Student: The target is a RidA family protein from Bacteroidota.

Target sequence: MESTSNYENRIGFSRAVRVRDIIAVSGTAPLLPNGKTASPGDAYAQTLRCFEIMADAVKDVGGDIADTVRTRIYLRQREDWTDAARAHAEFFMDVKPACTFVVVKGFIQDEWLVETELDCIVSEHQALL

Starting nanobody: QVQLVESGGGSVQAGGSLRLSCVASGDTSKYNVMGWFRQAPGKEREGVAALSVYEGKTYYADSVKGRFTVSLDNAKNTVYLQMNSLKPEDTALYYCAAGYVPYFRVFRPERYKYWGQGTQVTVSA

The two are predicted to dock like this:
């Protein structure tokens, strides 16, 4: 129960929410279990870590990362796009969700180069997406 | 930077056991997977076992399933490979590796940034 759980209780949000077949995963920062930042300075590693956290969150609510229909990738710097896109391709090439990359002014912690979020629709309805 | 040091290699007769250790030092935020690879003379390096350090999931090559077990001691930043029921075919130089690796690519050596120098395992008939 690390820094993410503390924010959920104080601010009133969930890591992931499921209603019927729809799963929404909250904005995700590249955190280690101890609350420190994964691989500072490395946008690929940080994006991969975000996806790892989100995949676990989806699994915890009975989904599968393969059910992803939308990803949103927020970047602190335009220069990190290529590295973040490589991580996205590796994770989602066979899924091909709707995808947004956007550059933002910043995140709550300066070391975070990326934050991510995603939505799933559970594949019991066939993965025609 | 991350440094990896393997130990525990040696010679053993077929059917025997060995436990390899890999101590990681440096910035532990630089990897999400630790893996074991091996290379026999004249062969390509192949993945043996891997562990996702934050989720605790383990992965094994088919050739070692049921015989080898990978584990992590978080307090010592040490990953172990327990090798039981050893066969002459297991003879190789065993390497510890670490990196940011997607779970479906844990046996791809090119995905790992940090490598140990290797420890020799020799299994005689």
């Amino acid at each position: 129960m690390e820094s993410t759980s503390n924010y959920e209780n104080r601010i009133g949000f969930s890591r992931a929410v499921r209603v019927r077949d729809i799963i929404a995963v909250s904005g995700t920062a590249p955190l280690l279990p101890n609350g420190k930042t994964a691989s500072p300075g490395d946008a690929y590693a940080q994006t991969l870590r975000c996806f790892e956290i989100m995949a676990d969150a989806v699994k915890d609510v009975g989904g599968d990362i393969a059910d992803t229909v939308r990803t949103r990738i927020y970047l602190r710097q335009r220069e990190d796009w290529t590295d973040a896109a490589r991580a996205h391709a590796e994770f989602f090439m066979d899924v091909k969700p709707a995808c947004t990359f956007v550059v933002v002014k910043g995140f709550i912690q300066d070391e975070w180069l990326v934050e991510t979020e995603l939505d799933c629709i559970v594949s019991e309805h066939q993965a025609l997406l | 930077q991350v440094q990896l040091v393997e130990s525990g290699g040696g010679s053993v007769q077929a059917g025997g056991s060995l436990r390899l250790s890999c101590v990681a030092s440096g910035d532990t935020s630089k990897y999400n997977v630790m893996g074991w690879f091996r290379q026999a003379p004249g062969k390509e390096r192949e993945g043996v076992a891997a562990l996702s350090v934050y989720e605790g999931k383990t992965y094994y090559a088919d050739s070692v399933k049921g015989r080898f077990t990978v584990s992590l001691d978080n307090a010592k930043n040490t990953v172990y490979l327990q090798m039981n029921s050893l066969k002459p075919e297991d003879t190789a130089l065993y390497y510890c590796a670490a990196g940011y690796v997607p779970y479906f690519r844990v046996f791809r050596p090119e995905r790992y940034k940090y490598w140990g120098q290797g420890t020799q395992v020799t299994v005689s008939a």

Tutor: All the structures and binding effects we discuss come from computational prediction, not from measurement.

Student: Numbering sequentially along each chain, the first step swaps Y to R at position 54 and E to L at position 55, in the nanobody's CDR2. What happens?

Tutor: Predicted binding is weaker. In the starting design, Y54 rests against the target's L32, P33 and R49, while E55 forms a salt bridge with that same R49. The variant has no reliable pose, so its contacts are unknown. Replacing a ring with a positive charge near R49 may be costly, but the two swaps cannot be separated. The starting design remains the baseline.

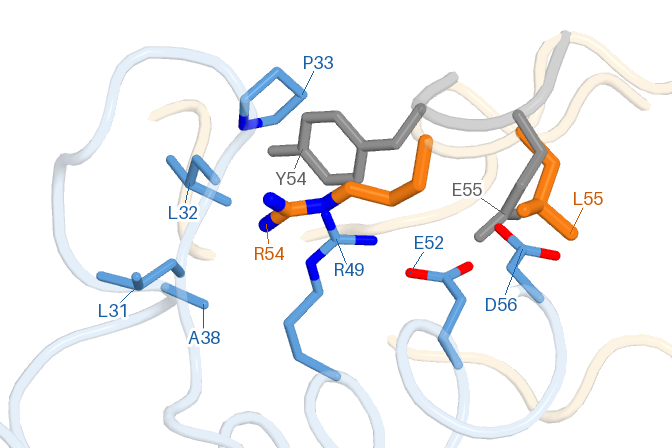
Y54R and E55L laid onto the earlier pose near target L32, P33, R49, E52 and D56, with old side chains gray, new ones orange and target residues blue. The close-ups each come from a single predicted structure, whose polar contacts are dashed; some don't hold up in repeat predictions, and the text doesn't count them.

Student: What about E to I at position 55, with R to K at position 111 in CDR3?

Tutor: This is expected to be a stronger binder, and it becomes the baseline. Despite its salt bridge, E55 sits close to two other negative charges, the target's E52 and D56. Isoleucine gives up the bridge and lies against E52 without that repulsion, plausibly a worthwhile trade. K111 keeps the salt bridge that R111 makes with target E90. Neither swap can take the credit alone.

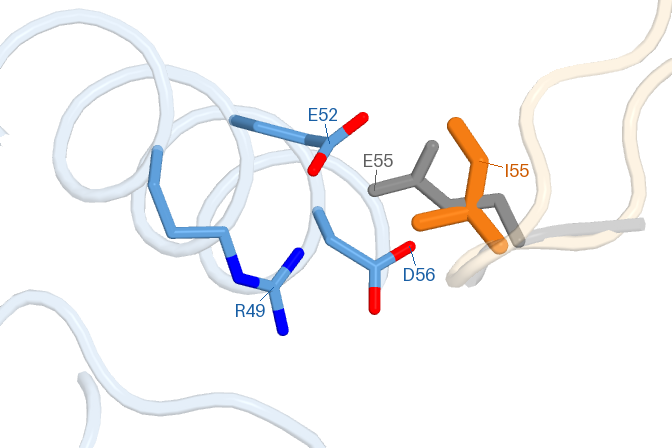
E55I beside target R49, E52 and D56.

Student: Next comes S to I at position 29, in CDR1.

Tutor: The swap is predicted to be strongly deleterious. S29 forms a backbone-to-backbone hydrogen bond with target S39, and no convincing complex emerges with isoleucine. A backbone bond does not need serine as such, so my inference is that the bulky, branched side chain hinders the close approach. S29 stays.

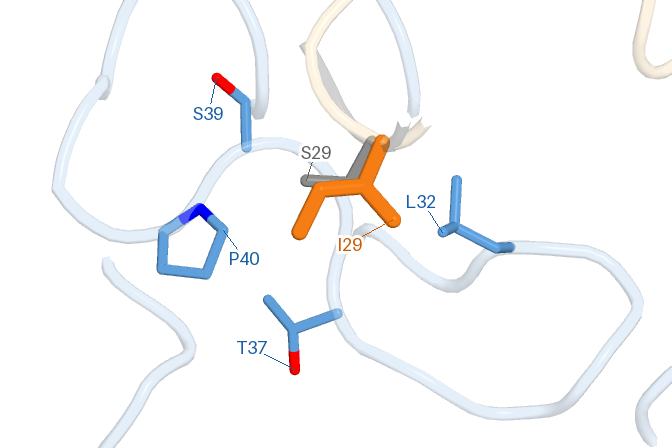
S29I with target L32, T37, S39 and P40.

Student: And Y to N at position 54, on its own?

Tutor: Predicted binding is much weaker, so the baseline keeps tyrosine. Its ring covers the target's L32, P33 and R49, whereas the asparagine variant cannot be placed with confidence. A short polar side chain probably cannot replace that broad contact with leucine, proline and the long arm of arginine.

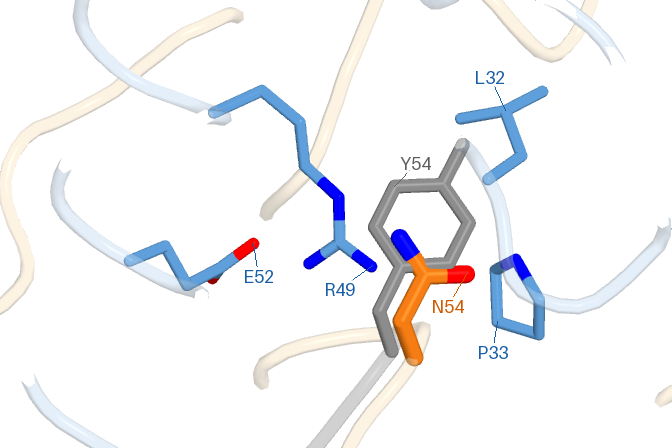
Y54N laid onto the earlier pose, with target L32, P33, R49 and E52.

Student: How does K to R at position 30, in CDR1, fare?

Tutor: The modelled interface improves, and R30 joins the baseline. Lysine already touches target S39 and hydrogen-bonds to the backbone of P40. Arginine keeps both contacts, adds a hydrogen bond to S39 and also lies against P40. Its flat guanidinium group offers more donors and more surface, which likely suits this target loop.

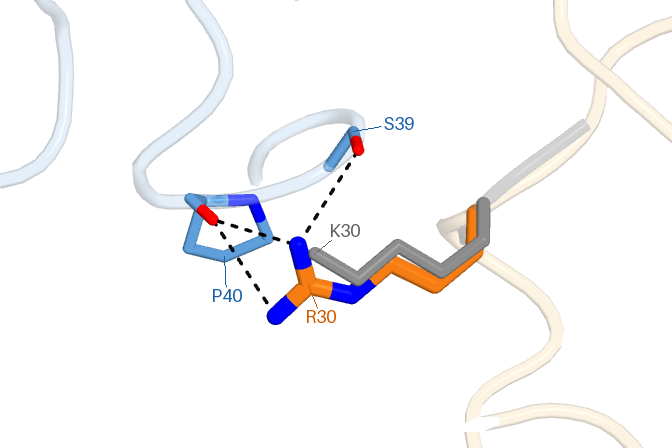
K30R next to target S39 and P40.

Student: Now two swaps in CDR3: F to M at position 104 and R to F at position 105.

Tutor: The pair scores above the baseline and is carried forward. M104 contacts the target's E90 and F91, as phenylalanine does. R105 has no consistent contact, but F105 settles against E90, and the nanobody's P102 now reaches E90 too. Fuller coverage of this helical patch may explain the gain, though we cannot tell which swap matters more.

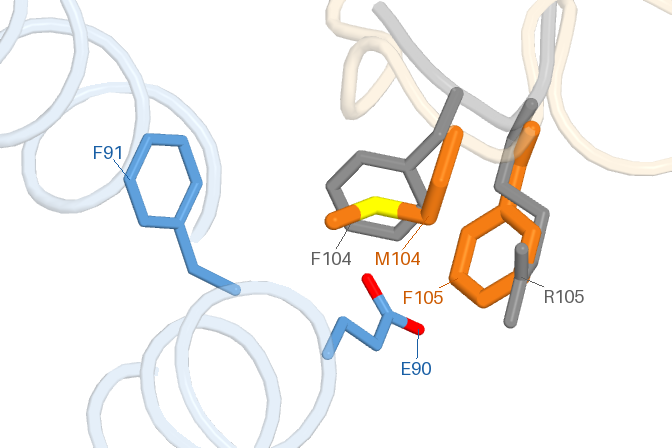
F104M and R105F with target E90 and F91.

Student: What does Y to F at position 103, also in CDR3, do?

Tutor: It is predicted to be neutral. Either ring sits against target F91, which suggests that the tyrosine hydroxyl adds little. The baseline keeps Y103.

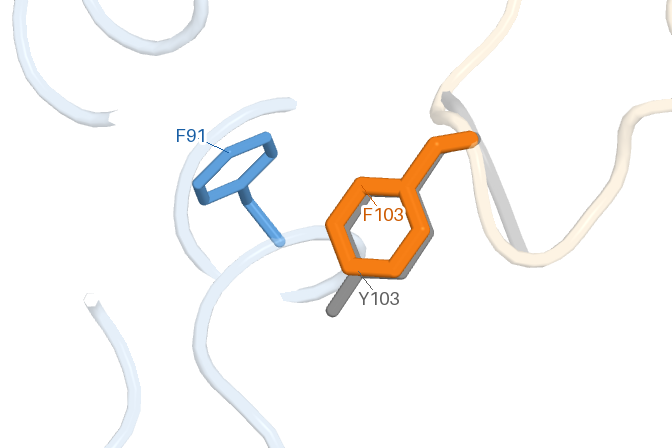
Y103F beside target F91.

Student: Suppose we swap R to I at position 30.

Tutor: That is expected to be a far weaker binder. Isoleucine still touches target S39, but it loses both of arginine's hydrogen bonds and the packing against P40. The nanobody's Y100 gains a contact with target R49, evidently without compensating. Position 30 seems to need a long side chain with a donor at its tip, so R30 stays.

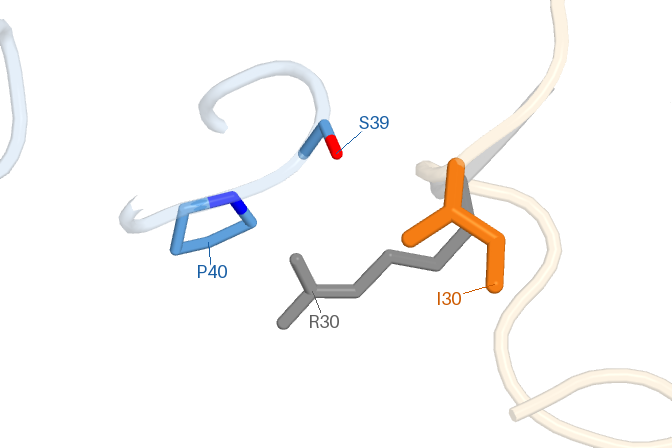
R30I with target S39 and P40.

Student: What about Y to L at position 100 together with M to R at position 104, both in CDR3?

Tutor: The modelled interface deteriorates sharply, and the pair is dropped. In the baseline, Y100 spans the target's S39, A45 and L48, and M104 lies against E90 and F91. There is no trustworthy pose for the variant. Leucine may cover too little surface, or arginine may fit poorly beside F91, and this step cannot distinguish the two.

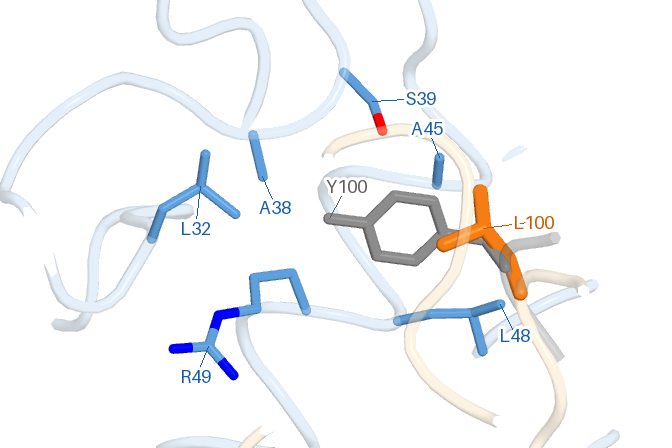
Y100L among target L32, A38, S39, A45, L48 and R49.

Student: Then N to Y at position 32, in CDR1, with I to K at position 55?

Tutor: This scores far below the baseline, which stays as it is. The nanobody's N32 hydrogen-bonds to target E52, and I55 here rests on both E52 and D56. Lysine might look attractive near those acids, yet the variant finds no dependable binding position. Tyrosine could crowd the site, or lysine could be repelled by target R49, but both explanations are guesses.

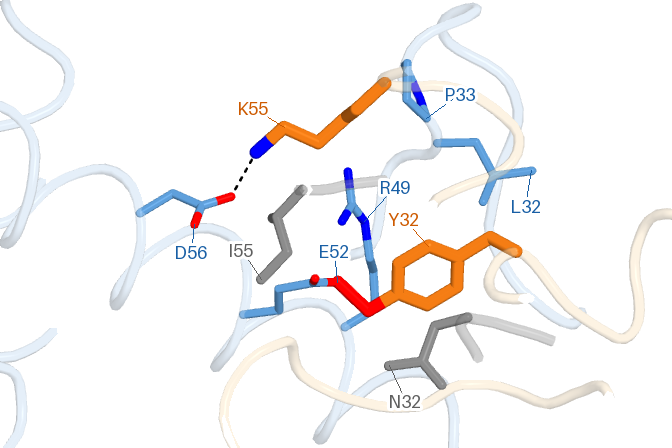
N32Y and I55K near target L32, P33, R49, E52 and D56.

Student: How about Y to S at position 54 and I to N at position 55?

Tutor: Predicted binding is far weaker, and neither swap is kept. Y54 on the target's L32, P33 and R49, and I55 on E52 and D56, give way to small polar residues, and the pose becomes uncertain. Losing the ring fits the earlier results at position 54, although the asparagine may contribute as well.

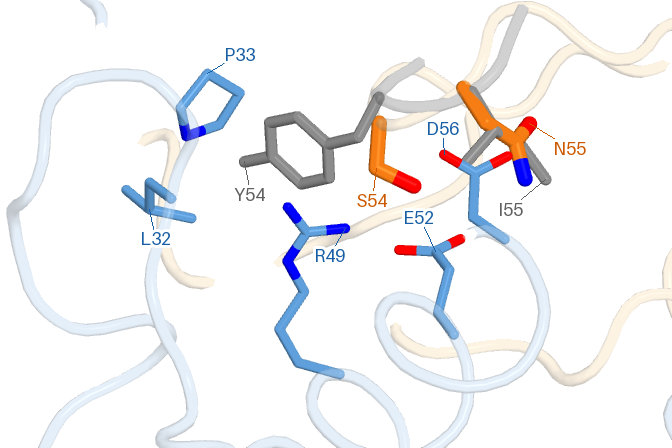
Y54S and I55N laid onto the earlier pose, with target L32, P33, R49, E52 and D56.

Student: What happens with N to D at position 32 alone?

Tutor: It is predicted to be highly deleterious, so N32 stays. Asparagine's amide can donate a hydrogen bond to target E52. Aspartate has nearly the same shape, but it lacks that donor and would bring a negative charge toward another. This is a likely cause, though the variant's pose is too uncertain to show it.

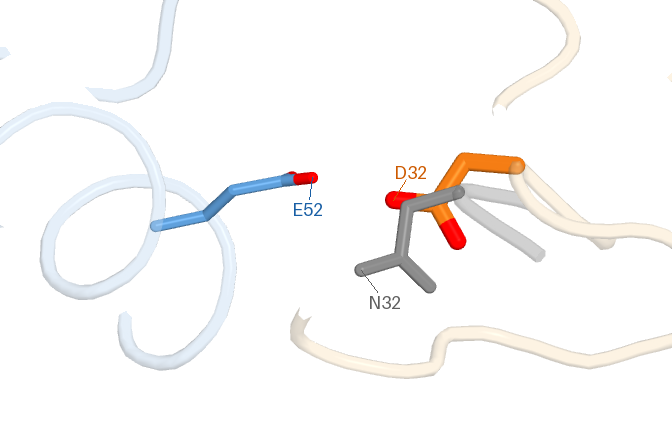
N32D beside target E52.

Student: And Y to P at position 103?

Tutor: Predicted binding is stronger, and P103 enters the baseline. Proline touches target F91, as tyrosine does. Meanwhile the nanobody's M104 loses its contact with F91, and K111 comes near the target's similarly charged R86, so the contacts do not explain the gain. A second proline beside P102 may hold CDR3 in a favorable shape.

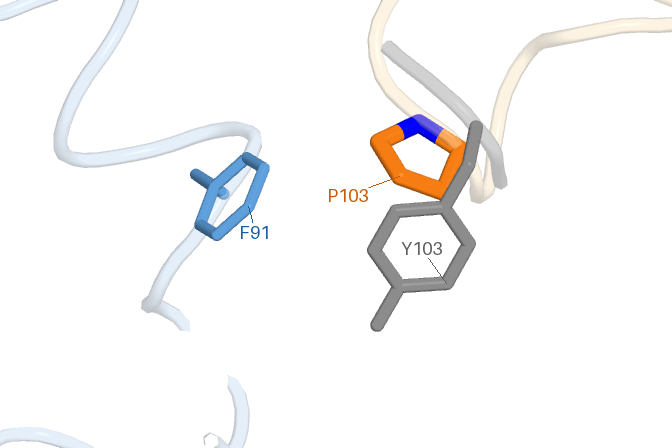
Y103P next to target F91.

Student: What about Y to S at position 100?

Tutor: The variant scores below the baseline and is set aside. Tyrosine reaches the target's S39, A45 and L48, whereas serine touches only A45. Elsewhere, the nanobody's S29 gains contact with target L32 and a backbone hydrogen bond to S39, and K111 bonds to target Y44, but R30 loses its hydrogen bond to S39. These adjustments apparently do not make up for the missing ring.

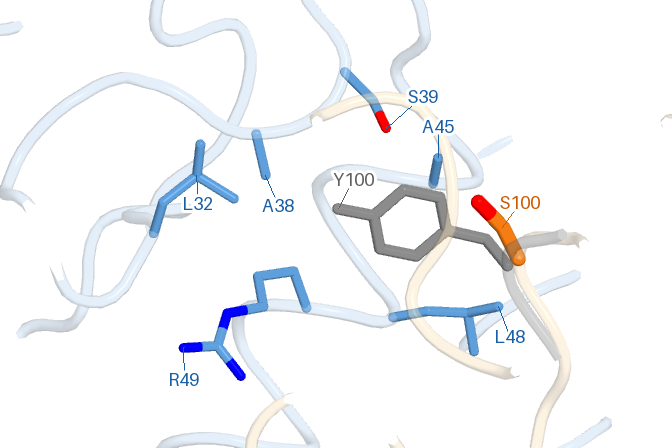
Y100S among target L32, A38, S39, A45, L48 and R49.

Student: Now R to K at position 30, with P to S at position 102 in CDR3?

Tutor: This is expected to be a weaker binder, so the baseline holds. Lysine keeps its hydrogen bond to the backbone of target P40, but loses the bond to S39 and the packing on P40. S102 hydrogen-bonds to target E90, replacing proline's packing against L48 and E90. The earlier comparison at position 30 suggests that lysine accounts for some of the loss, while serine's share is unknown.

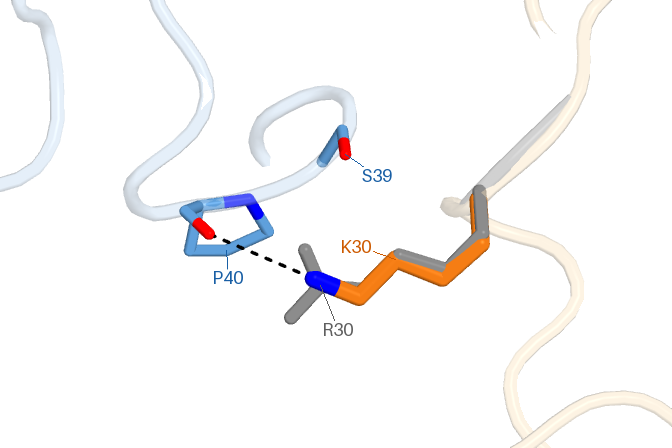
R30K with target S39 and P40.

Student: Which design comes out best overall?

Tutor: The one carrying K to R at position 30, E to I at 55, Y to P at 103, F to M at 104, R to F at 105 and R to K at 111. It is expected to be a much stronger binder than the starting design, and its interface is modelled with confidence.

Final nanobody: QVQLVESGGGSVQAGGSLRLSCVASGDTSRYNVMGWFRQAPGKEREGVAALSVYIGKTYYADSVKGRFTVSLDNAKNTVYLQMNSLKPEDTALYYCAAGYVPPMFVFRPEKYKYWGQGTQVTVSA

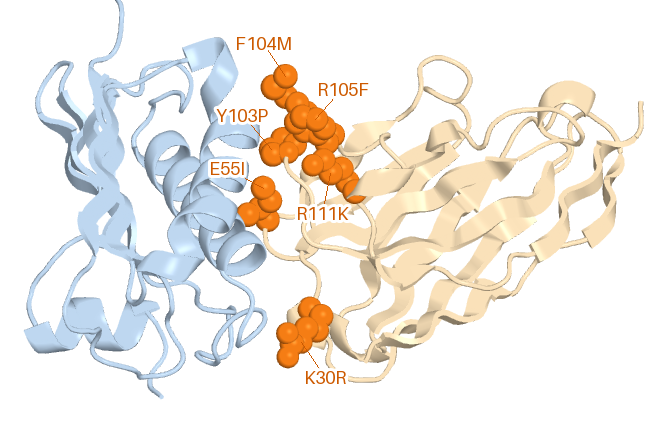
The whole final complex, with the target pale blue, the nanobody pale orange and side chains that differ from the start as orange spheres.

Student: So what does this target want from a binder?

Tutor: At the target's S39 and P40 loop, the predictions favor a small serine at nanobody position 29 and a hydrogen-bonding arginine at 30. They favor tyrosines at 54, over target L32, P33 and R49, and at 100, over S39, A45 and L48. Near the acidic E52 and D56, they favor a neutral donor, asparagine, at 32 and isoleucine at 55, though the isoleucine gain comes from a paired swap.

Around the target's L48, E90 and F91, they favor nonpolar packing from prolines at 102 and 103 and phenylalanine at 105, with a positive residue at 111 pairing with E90. The evidence for 102, 105 and 111 also comes from paired swaps, and M104 has no steady contact in the final model. The predictions argue against branched hydrophobic residues at 29 or 30, small polar replacements for the tyrosines at 54 and 100, and negative charge facing target E52.